The target is the phosphocarrier protein HPr from Spirochaetaceae: MREKTITLTNPKGIHARPSAMILKTAENYQSSIQLIKEGEVADAGDIMAILSLGAMHGDEITIRADGPDEDAAIEHLLEVFARRFDDD

The starting binder is an antibody Fv with a heavy and a light chain: VH: QVQLVQSGAEVKKPGSSVKVSCKASGGSISDLGVSWVRQAPGQGLEWMGGIAPILGSTNYAQKFQGRVTITADESTSTAYMELSSLRSEDTAVYYCARDDFRVFRGRIIFGSDLDIWGQGTTVTVSS VL: QSALTQPASVSASPGQSITISCTGTSSDIGYGNFVSWYQQHPGKAPKLLIFDVNLRASGVSHRFSGSKSGNTASLTISGLQAEDEADYYCASANSDAGWVFGTGTKVTVL

Backbone model:
Amino acid sequence: MREKTITLTNPKGIHARPSAMILKTAENYQSSIQLIKEGEVADAGDIMAILSLGAMHGDEITIRADGPDEDAAIEHLLEVFARRFDDD
Amino acid sequence: QVQLVQSGAEVKKPGSSVKVSCKASGGSISDLGVSWVRQAPGQGLEWMGGIAPILGSTNYAQKFQGRVTITADESTSTAYMELSSLRSEDTAVYYCARDDFRVFRGRIIFGSDLDIWGQGTTVTVSS
Amino acid sequence: QSALTQPASVSASPGQSITISCTGTSSDIGYGNFVSWYQQHPGKAPKLLIFDVNLRASGVSHRFSGSKSGNTASLTISGLQAEDEADYYCASANSDAGWVFGTGTKVTVL
């Protein structure tokens, strides 16, 4: 299992488009992937759960991956967050 | 850059239906929602409803419930709005807009972030 | 599903500041923090200015700011310019009806 905590930098937070990007990114991996905000856990395969986090600019998010490709999954998701979901 | 291109102007008789298309180019609608907003001549904006294809969910404003149907075809990146039983009061410009929807208290909130709009489609209902 | 109440018109001279009110109820403006503001020039589609009460959309001037107190939201335009002459609409989530727009405000630059 691998975890990384980041701070959201995109102005809108996690709305529909960021949630879809997280979902689609996670679908490339065999590992179980979760997003955690203030103790709330969202499976990255469940877009309603991701959206329900209500994550905003400046919130801390922990990305957790557990499985055979956990390192690749974490690094890819960290990159997606670092690019701010290709938002400006 | 995503653009929304709508079908052309329509002239309709009372009692008929109209179906307006909204095609996304430079991107897909599968990641986002689409809302429909209309504006009668000299009047304000009025939200009609929205669709979130990734969730298979649709919501309609109460005023249009039973007359409006909003659908999407993800393979063509096209959303549709069909309004039935047309009246002269339905004469308006009909806009589609990309909807970066969210969830609040277990409900989908359409309309909160309509960041890209189609050019509008004029529908005229006259005898 | 009543539209949110806005003043019909507001006017000021270039360089002045104006504030447009948007009054609703606990079922819309008072329901969460889902207030948006749109600018519309004649013959054009609306343009998103503000979302989530006070967040500026991409590329929107810092002269536009939003706020909310109770069941009333406000848009402030500082340093008024000729191109700000347009119609302005607030919009809010509604706990019952999904989403609702305000009545609209025509801004005139004198």

The site spans the target's helical residues Ala16, Arg17, Pro18, Ala20, Leu23, Lys24, Ile47, Met48, Leu51 and Ser52, and its loop residues Pro11, Lys12, His15 and Asp88. Antibody residues are marked heavy or light and numbered sequentially along each chain; unmarked residues are the target's. All structures and binding outcomes here are computed, with no measured affinities behind them.

Does asparagine in place of heavy Ser30 make a stronger predicted binder than the starting design? No, an equivalent one. This CDR-H1 serine only grazes Lys24, and asparagine finds no lasting contact, so little is at stake. Serine stays.

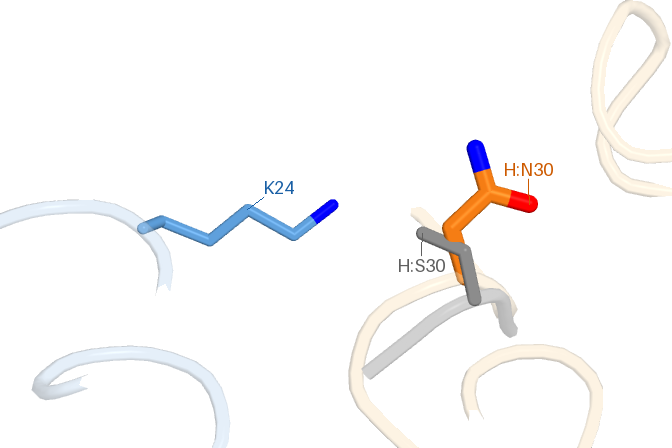
Asparagine in place of heavy Ser30 near Lys24, with the old side chain gray, the new one orange and the target's residues blue. In every panel, a dashed line is a polar contact in that particular model; a bond that most other predictions lack is treated as absent in the text.

With isoleucine in place of light Leu55, does the design retain less predicted affinity? No, about the same. Both isomers merely brush Pro11 from CDR-L2, and leucine is kept.

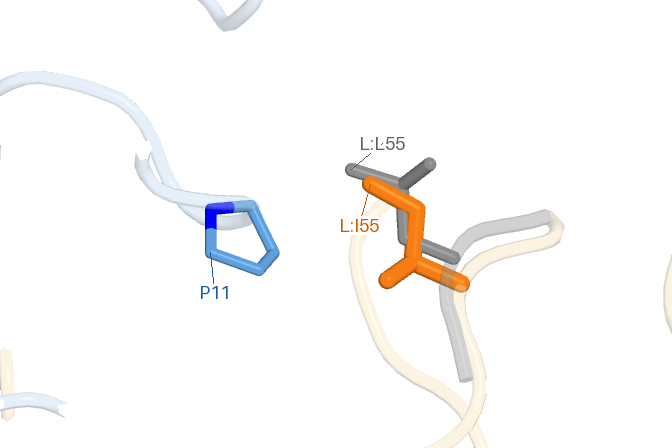
Isoleucine in place of light Leu55, near Pro11.

Does alanine in place of heavy Leu32 reduce predicted binding? No, it increases it, giving a new best design. Leucine rests against Arg17 from CDR-H1, whereas alanine just reaches Ala16. Heavy Asp31 also stops packing on Ala20 and Lys24, and heavy Arg98 nears the like-charged Arg17. These contacts do not explain the gain, though a smaller side chain may relieve crowding.

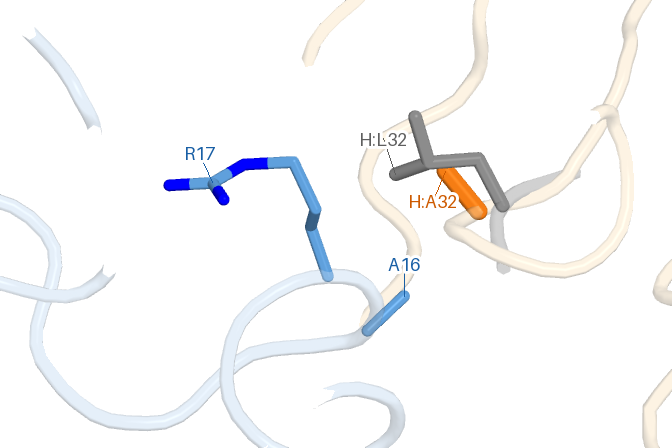
Alanine in place of heavy Leu32, with Ala16 and Arg17.

Is predicted binding gained or reduced with leucine in place of heavy Ile54 and valine in place of light Ala93? Gained, and both mutations are carried forward. In CDR-H2, leucine keeps isoleucine's contacts with Ala20 and Ile47 and adds Leu23 and Lys24, perhaps because branching farther from the backbone suits this largely nonpolar patch. Heavy Ser30 gains a backbone hydrogen bond to Lys24 and heavy Ala32 settles against Arg17, while heavy Asp113 packs less on Lys12. Light position 93, in CDR-L3, has no regular target contact either way, but neither mutation is tested alone.

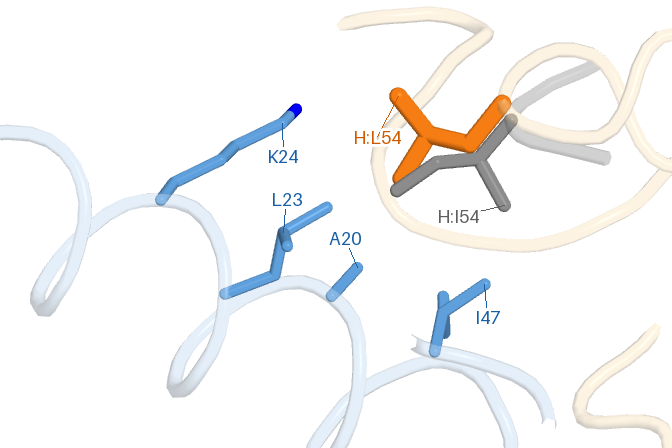
Leucine in place of heavy Ile54, with Ala20, Leu23, Lys24 and Ile47.

Do leucine in place of heavy Gly106 and asparagine in place of heavy Asp113 make a stronger predicted binder than the best design so far? No, a weaker one, so both CDR-H3 mutations are dropped. Glycine skims Met48, and leucine only skims Met48 and Ser52. Asparagine packs on Lys12 and hydrogen-bonds to it, but lacks the charge for aspartate's salt bridge. Heavy Ser30 also loses its backbone bond to Lys24. The missing charge is a plausible cause, though either mutation could contribute.

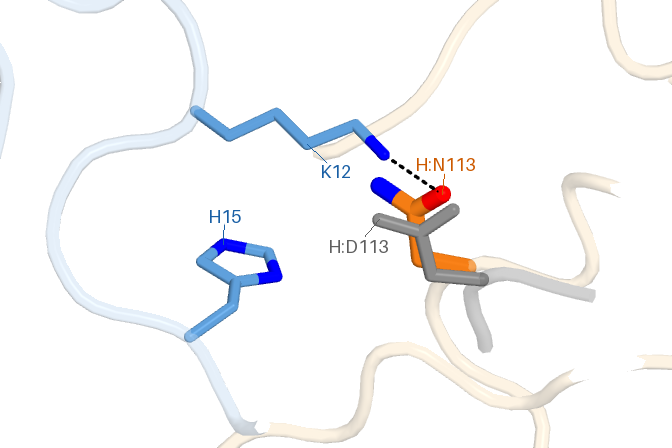
Asparagine in place of heavy Asp113, with Lys12 and His15.

Does the variant with valine in place of heavy Leu55 retain less predicted affinity? No, about the same. Both side chains lie against Ile47 and Met48, so a shorter hydrophobic group apparently serves this part of CDR-H2 too. Leucine remains.

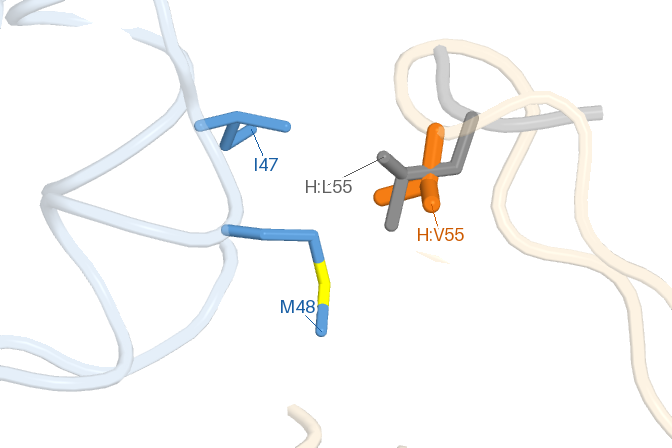
Valine in place of heavy Leu55, with Ile47 and Met48.

Do glycine in place of heavy Ser28 and isoleucine in place of heavy Phe101 reduce predicted binding? Yes, sharply, and neither is kept. The serine, in CDR-H1, hardly meets Lys24. The phenylalanine, in CDR-H3, packs on Ala16 and Leu51 and shares a backbone hydrogen bond with Ala16. The variant cannot be placed reliably on the target, so its contacts are unknown. Losing the well-seated ring is the likelier cause, but glycine could also loosen its loop.

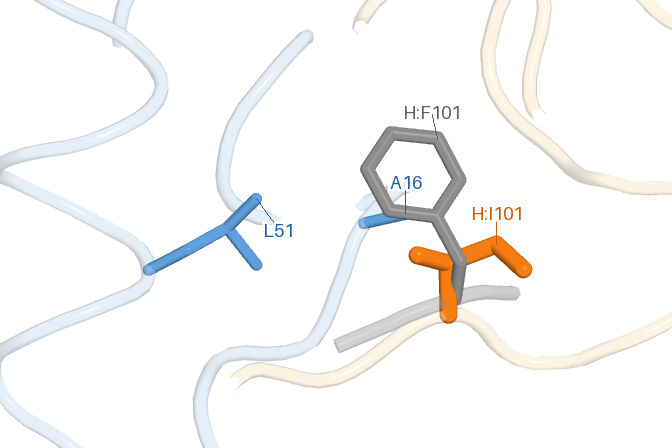
Isoleucine in place of heavy Phe101, with Ala16 and Leu51.

Is predicted binding gained or reduced with tyrosine in place of heavy Arg102? Greatly reduced, so arginine stays. From CDR-H3, arginine both packs on His15 and hydrogen-bonds to it. Tyrosine keeps only the packing, and heavy Leu54 loses touch with Lys24. A broad, rigid ring may fit poorly where a flexible chain can adapt.

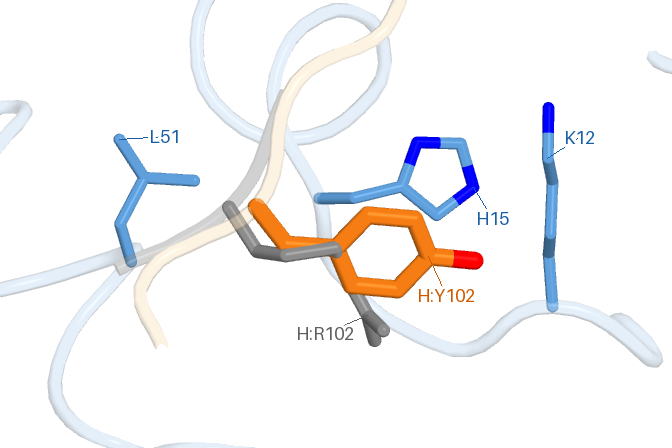
Tyrosine in place of heavy Arg102, with Lys12, His15 and Leu51.

Do leucine in place of heavy Ala32 and glycine in place of heavy Arg102 make a stronger predicted binder? No, a far weaker one, and both are discarded. Leucine packs on Arg17 as alanine does, while glycine gives up arginine's hold on His15. Light Asp52 gains a hydrogen bond to His15 and heavy Asp31 meets Ala20, but Lys24 loses heavy Ser30's backbone bond and heavy Leu54's packing. Since this round undoes an earlier gain as well as removing a side chain, both mutations may be costly.

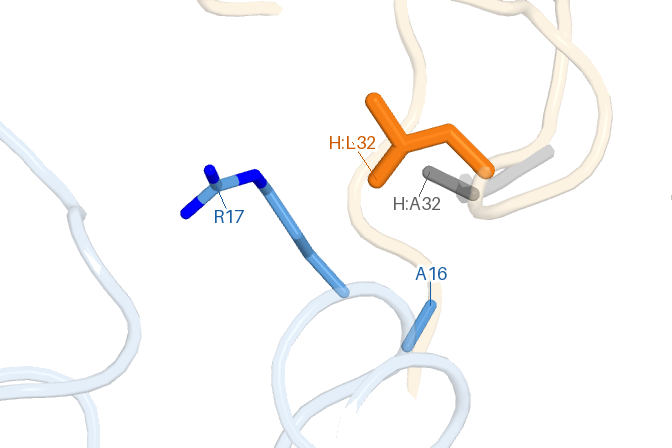
Leucine in place of heavy Ala32, with Ala16 and Arg17.

Does the variant with arginine in place of heavy Asp115 retain less predicted affinity? Yes, much less, so aspartate remains. This CDR-H3 aspartate forms a salt bridge with Lys12, whereas arginine sets a positive charge against the lysine. Repulsion probably outweighs the new packing, both there and between heavy Arg98 and Arg17.

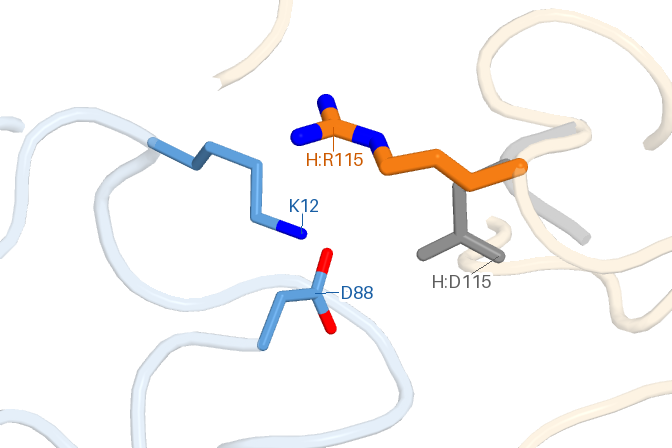
Arginine in place of heavy Asp115, with Lys12 and Asp88.

Does methionine in place of light Phe51 reduce predicted binding? No, it increases it, and the variant becomes the best design so far. This framework phenylalanine lies against Lys12 and His15. Methionine touches only Lys12, which light Leu55 now packs on too. Flexible methionine may accommodate the lysine's hydrocarbon stem better. Yet heavy Arg102 loses its hydrogen bond to His15 and heavy Asp115 its salt bridge, so the contacts explain the gain only partly.

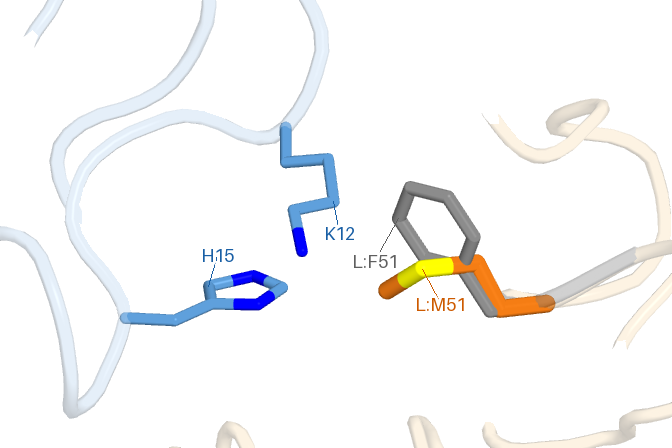
Methionine in place of light Phe51, with Lys12 and His15.

Is predicted binding gained or reduced with valine in place of heavy Arg102 and asparagine in place of heavy Gly106? Neither; it is about unchanged, and the pair is not adopted. Valine packs on His15 as arginine does, heavy Asp100 gains a backbone hydrogen bond to that histidine, and position 106 still only grazes Met48. In this background, heavy position 102 seems not to need a positive charge.

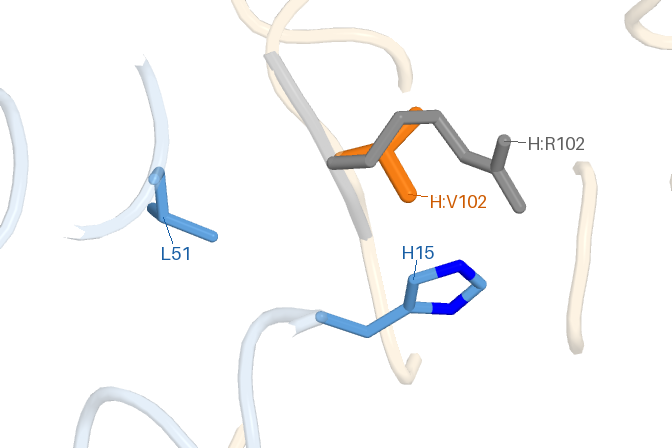
Valine in place of heavy Arg102, with His15 and Leu51.

Do tyrosine in place of heavy Ser112 and isoleucine in place of light Leu55 make a stronger predicted binder? No, a weaker one, and neither is retained. The CDR-H3 serine has no lasting target contact, while tyrosine reaches His15, which also gains hydrogen bonds from heavy Asp100 and heavy Arg102. Isoleucine packs on Pro11, abandoning leucine's contact with Lys12. That swap was neutral earlier, but before light Leu55 engaged the lysine, so either the lost packing or tyrosine's bulk could be responsible.

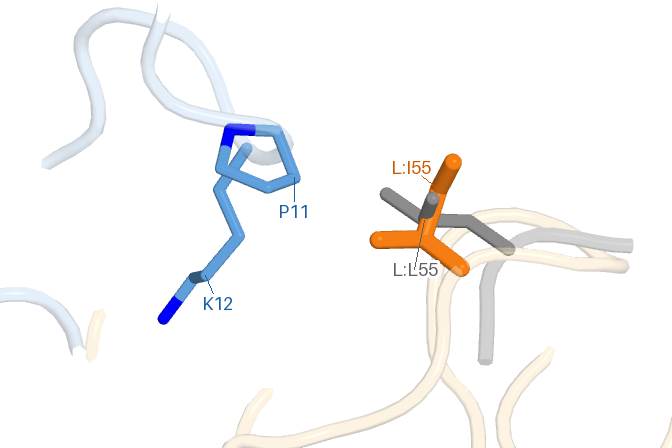
Isoleucine in place of light Leu55, with Pro11 and Lys12.

With asparagine alone in place of heavy Gly106, does the design retain less predicted affinity? No, about the same, and glycine stays. The faint contact with Met48 disappears and heavy Arg102 regains its hydrogen bond to His15. This suggests that asparagine was not masking a cost of valine at heavy position 102.

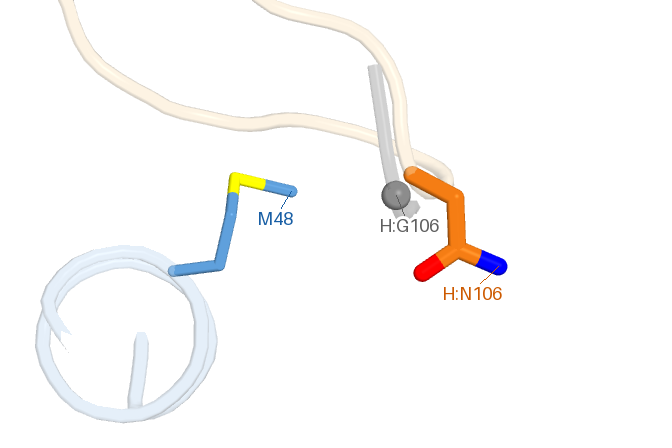
Asparagine in place of heavy Gly106, near Met48.

Does serine in place of heavy Ala52 reduce predicted binding? No, binding holds, and alanine is kept. Neither residue engages the target from this CDR-H2 position. Heavy Asp100 and heavy Arg102 gain hydrogen bonds to His15, again without evident benefit.

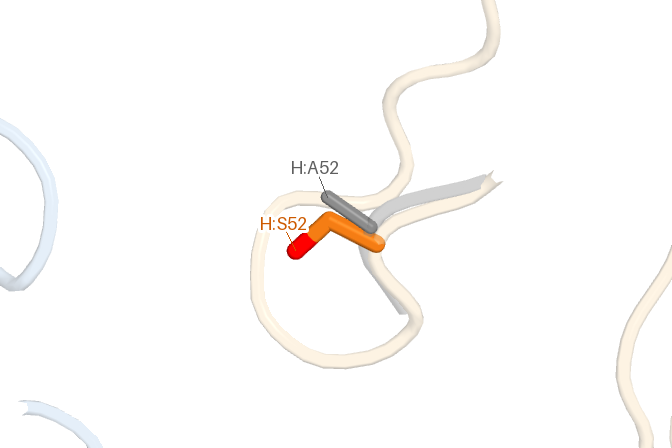
Serine in place of heavy Ala52, with no target residue close enough to draw.

The best design overall carries heavy Ala32, heavy Leu54, light Met51 and light Val93. It has a confidently modelled interface and is predicted to bind far better than the start: VH: QVQLVQSGAEVKKPGSSVKVSCKASGGSISDAGVSWVRQAPGQGLEWMGGIAPLLGSTNYAQKFQGRVTITADESTSTAYMELSSLRSEDTAVYYCARDDFRVFRGRIIFGSDLDIWGQGTTVTVSS VL: QSALTQPASVSASPGQSITISCTGTSSDIGYGNFVSWYQQHPGKAPKLLIMDVNLRASGVSHRFSGSKSGNTASLTISGLQAEDEADYYCASVNSDAGWVFGTGTKVTVL

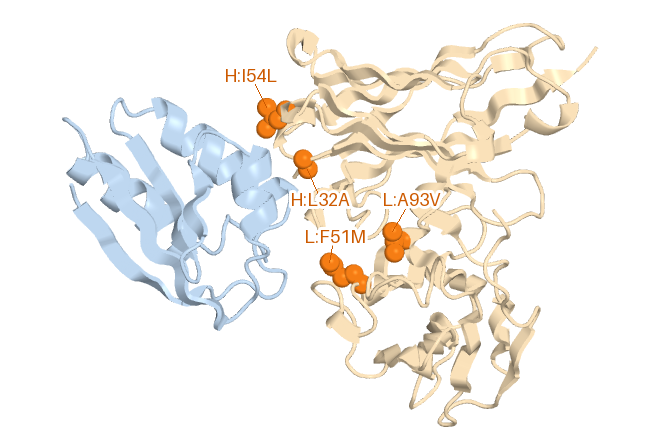
The final complex, with the target pale blue, the binder pale orange and the side chains that differ from the start as orange spheres.

The predictions favor a binder that meets this target's lysines with acidic side chains and its nonpolar helical face with hydrophobic ones. Lys12 takes salt bridges from heavy Asp100 and heavy Asp113, with packing from light Met51 and light Leu55. Lys24 pairs with heavy Asp31 and hydrogen-bonds to heavy Ser30. Heavy Leu54, heavy Leu55 and heavy Val103 together cover Ala20, Ile47, Met48 and Leu51, and valine also serves at heavy position 55. Heavy Asp100 and heavy Phe101 hold the target's backbone around Ala16, with the ring resting on Ala16 and Leu51.

Beside Arg17, the predictions prefer small alanine to leucine at heavy position 32. Against His15, they accept arginine or valine at heavy position 102, and extra hydrogen bonds to that histidine bring no clear reward. They argue against tyrosine at heavy position 102 and a positive charge facing Lys12 at heavy position 115. Less firmly, because these mutations come in pairs, they discourage replacing heavy Phe101, neutralizing heavy Asp113 or cutting heavy position 102 down to glycine.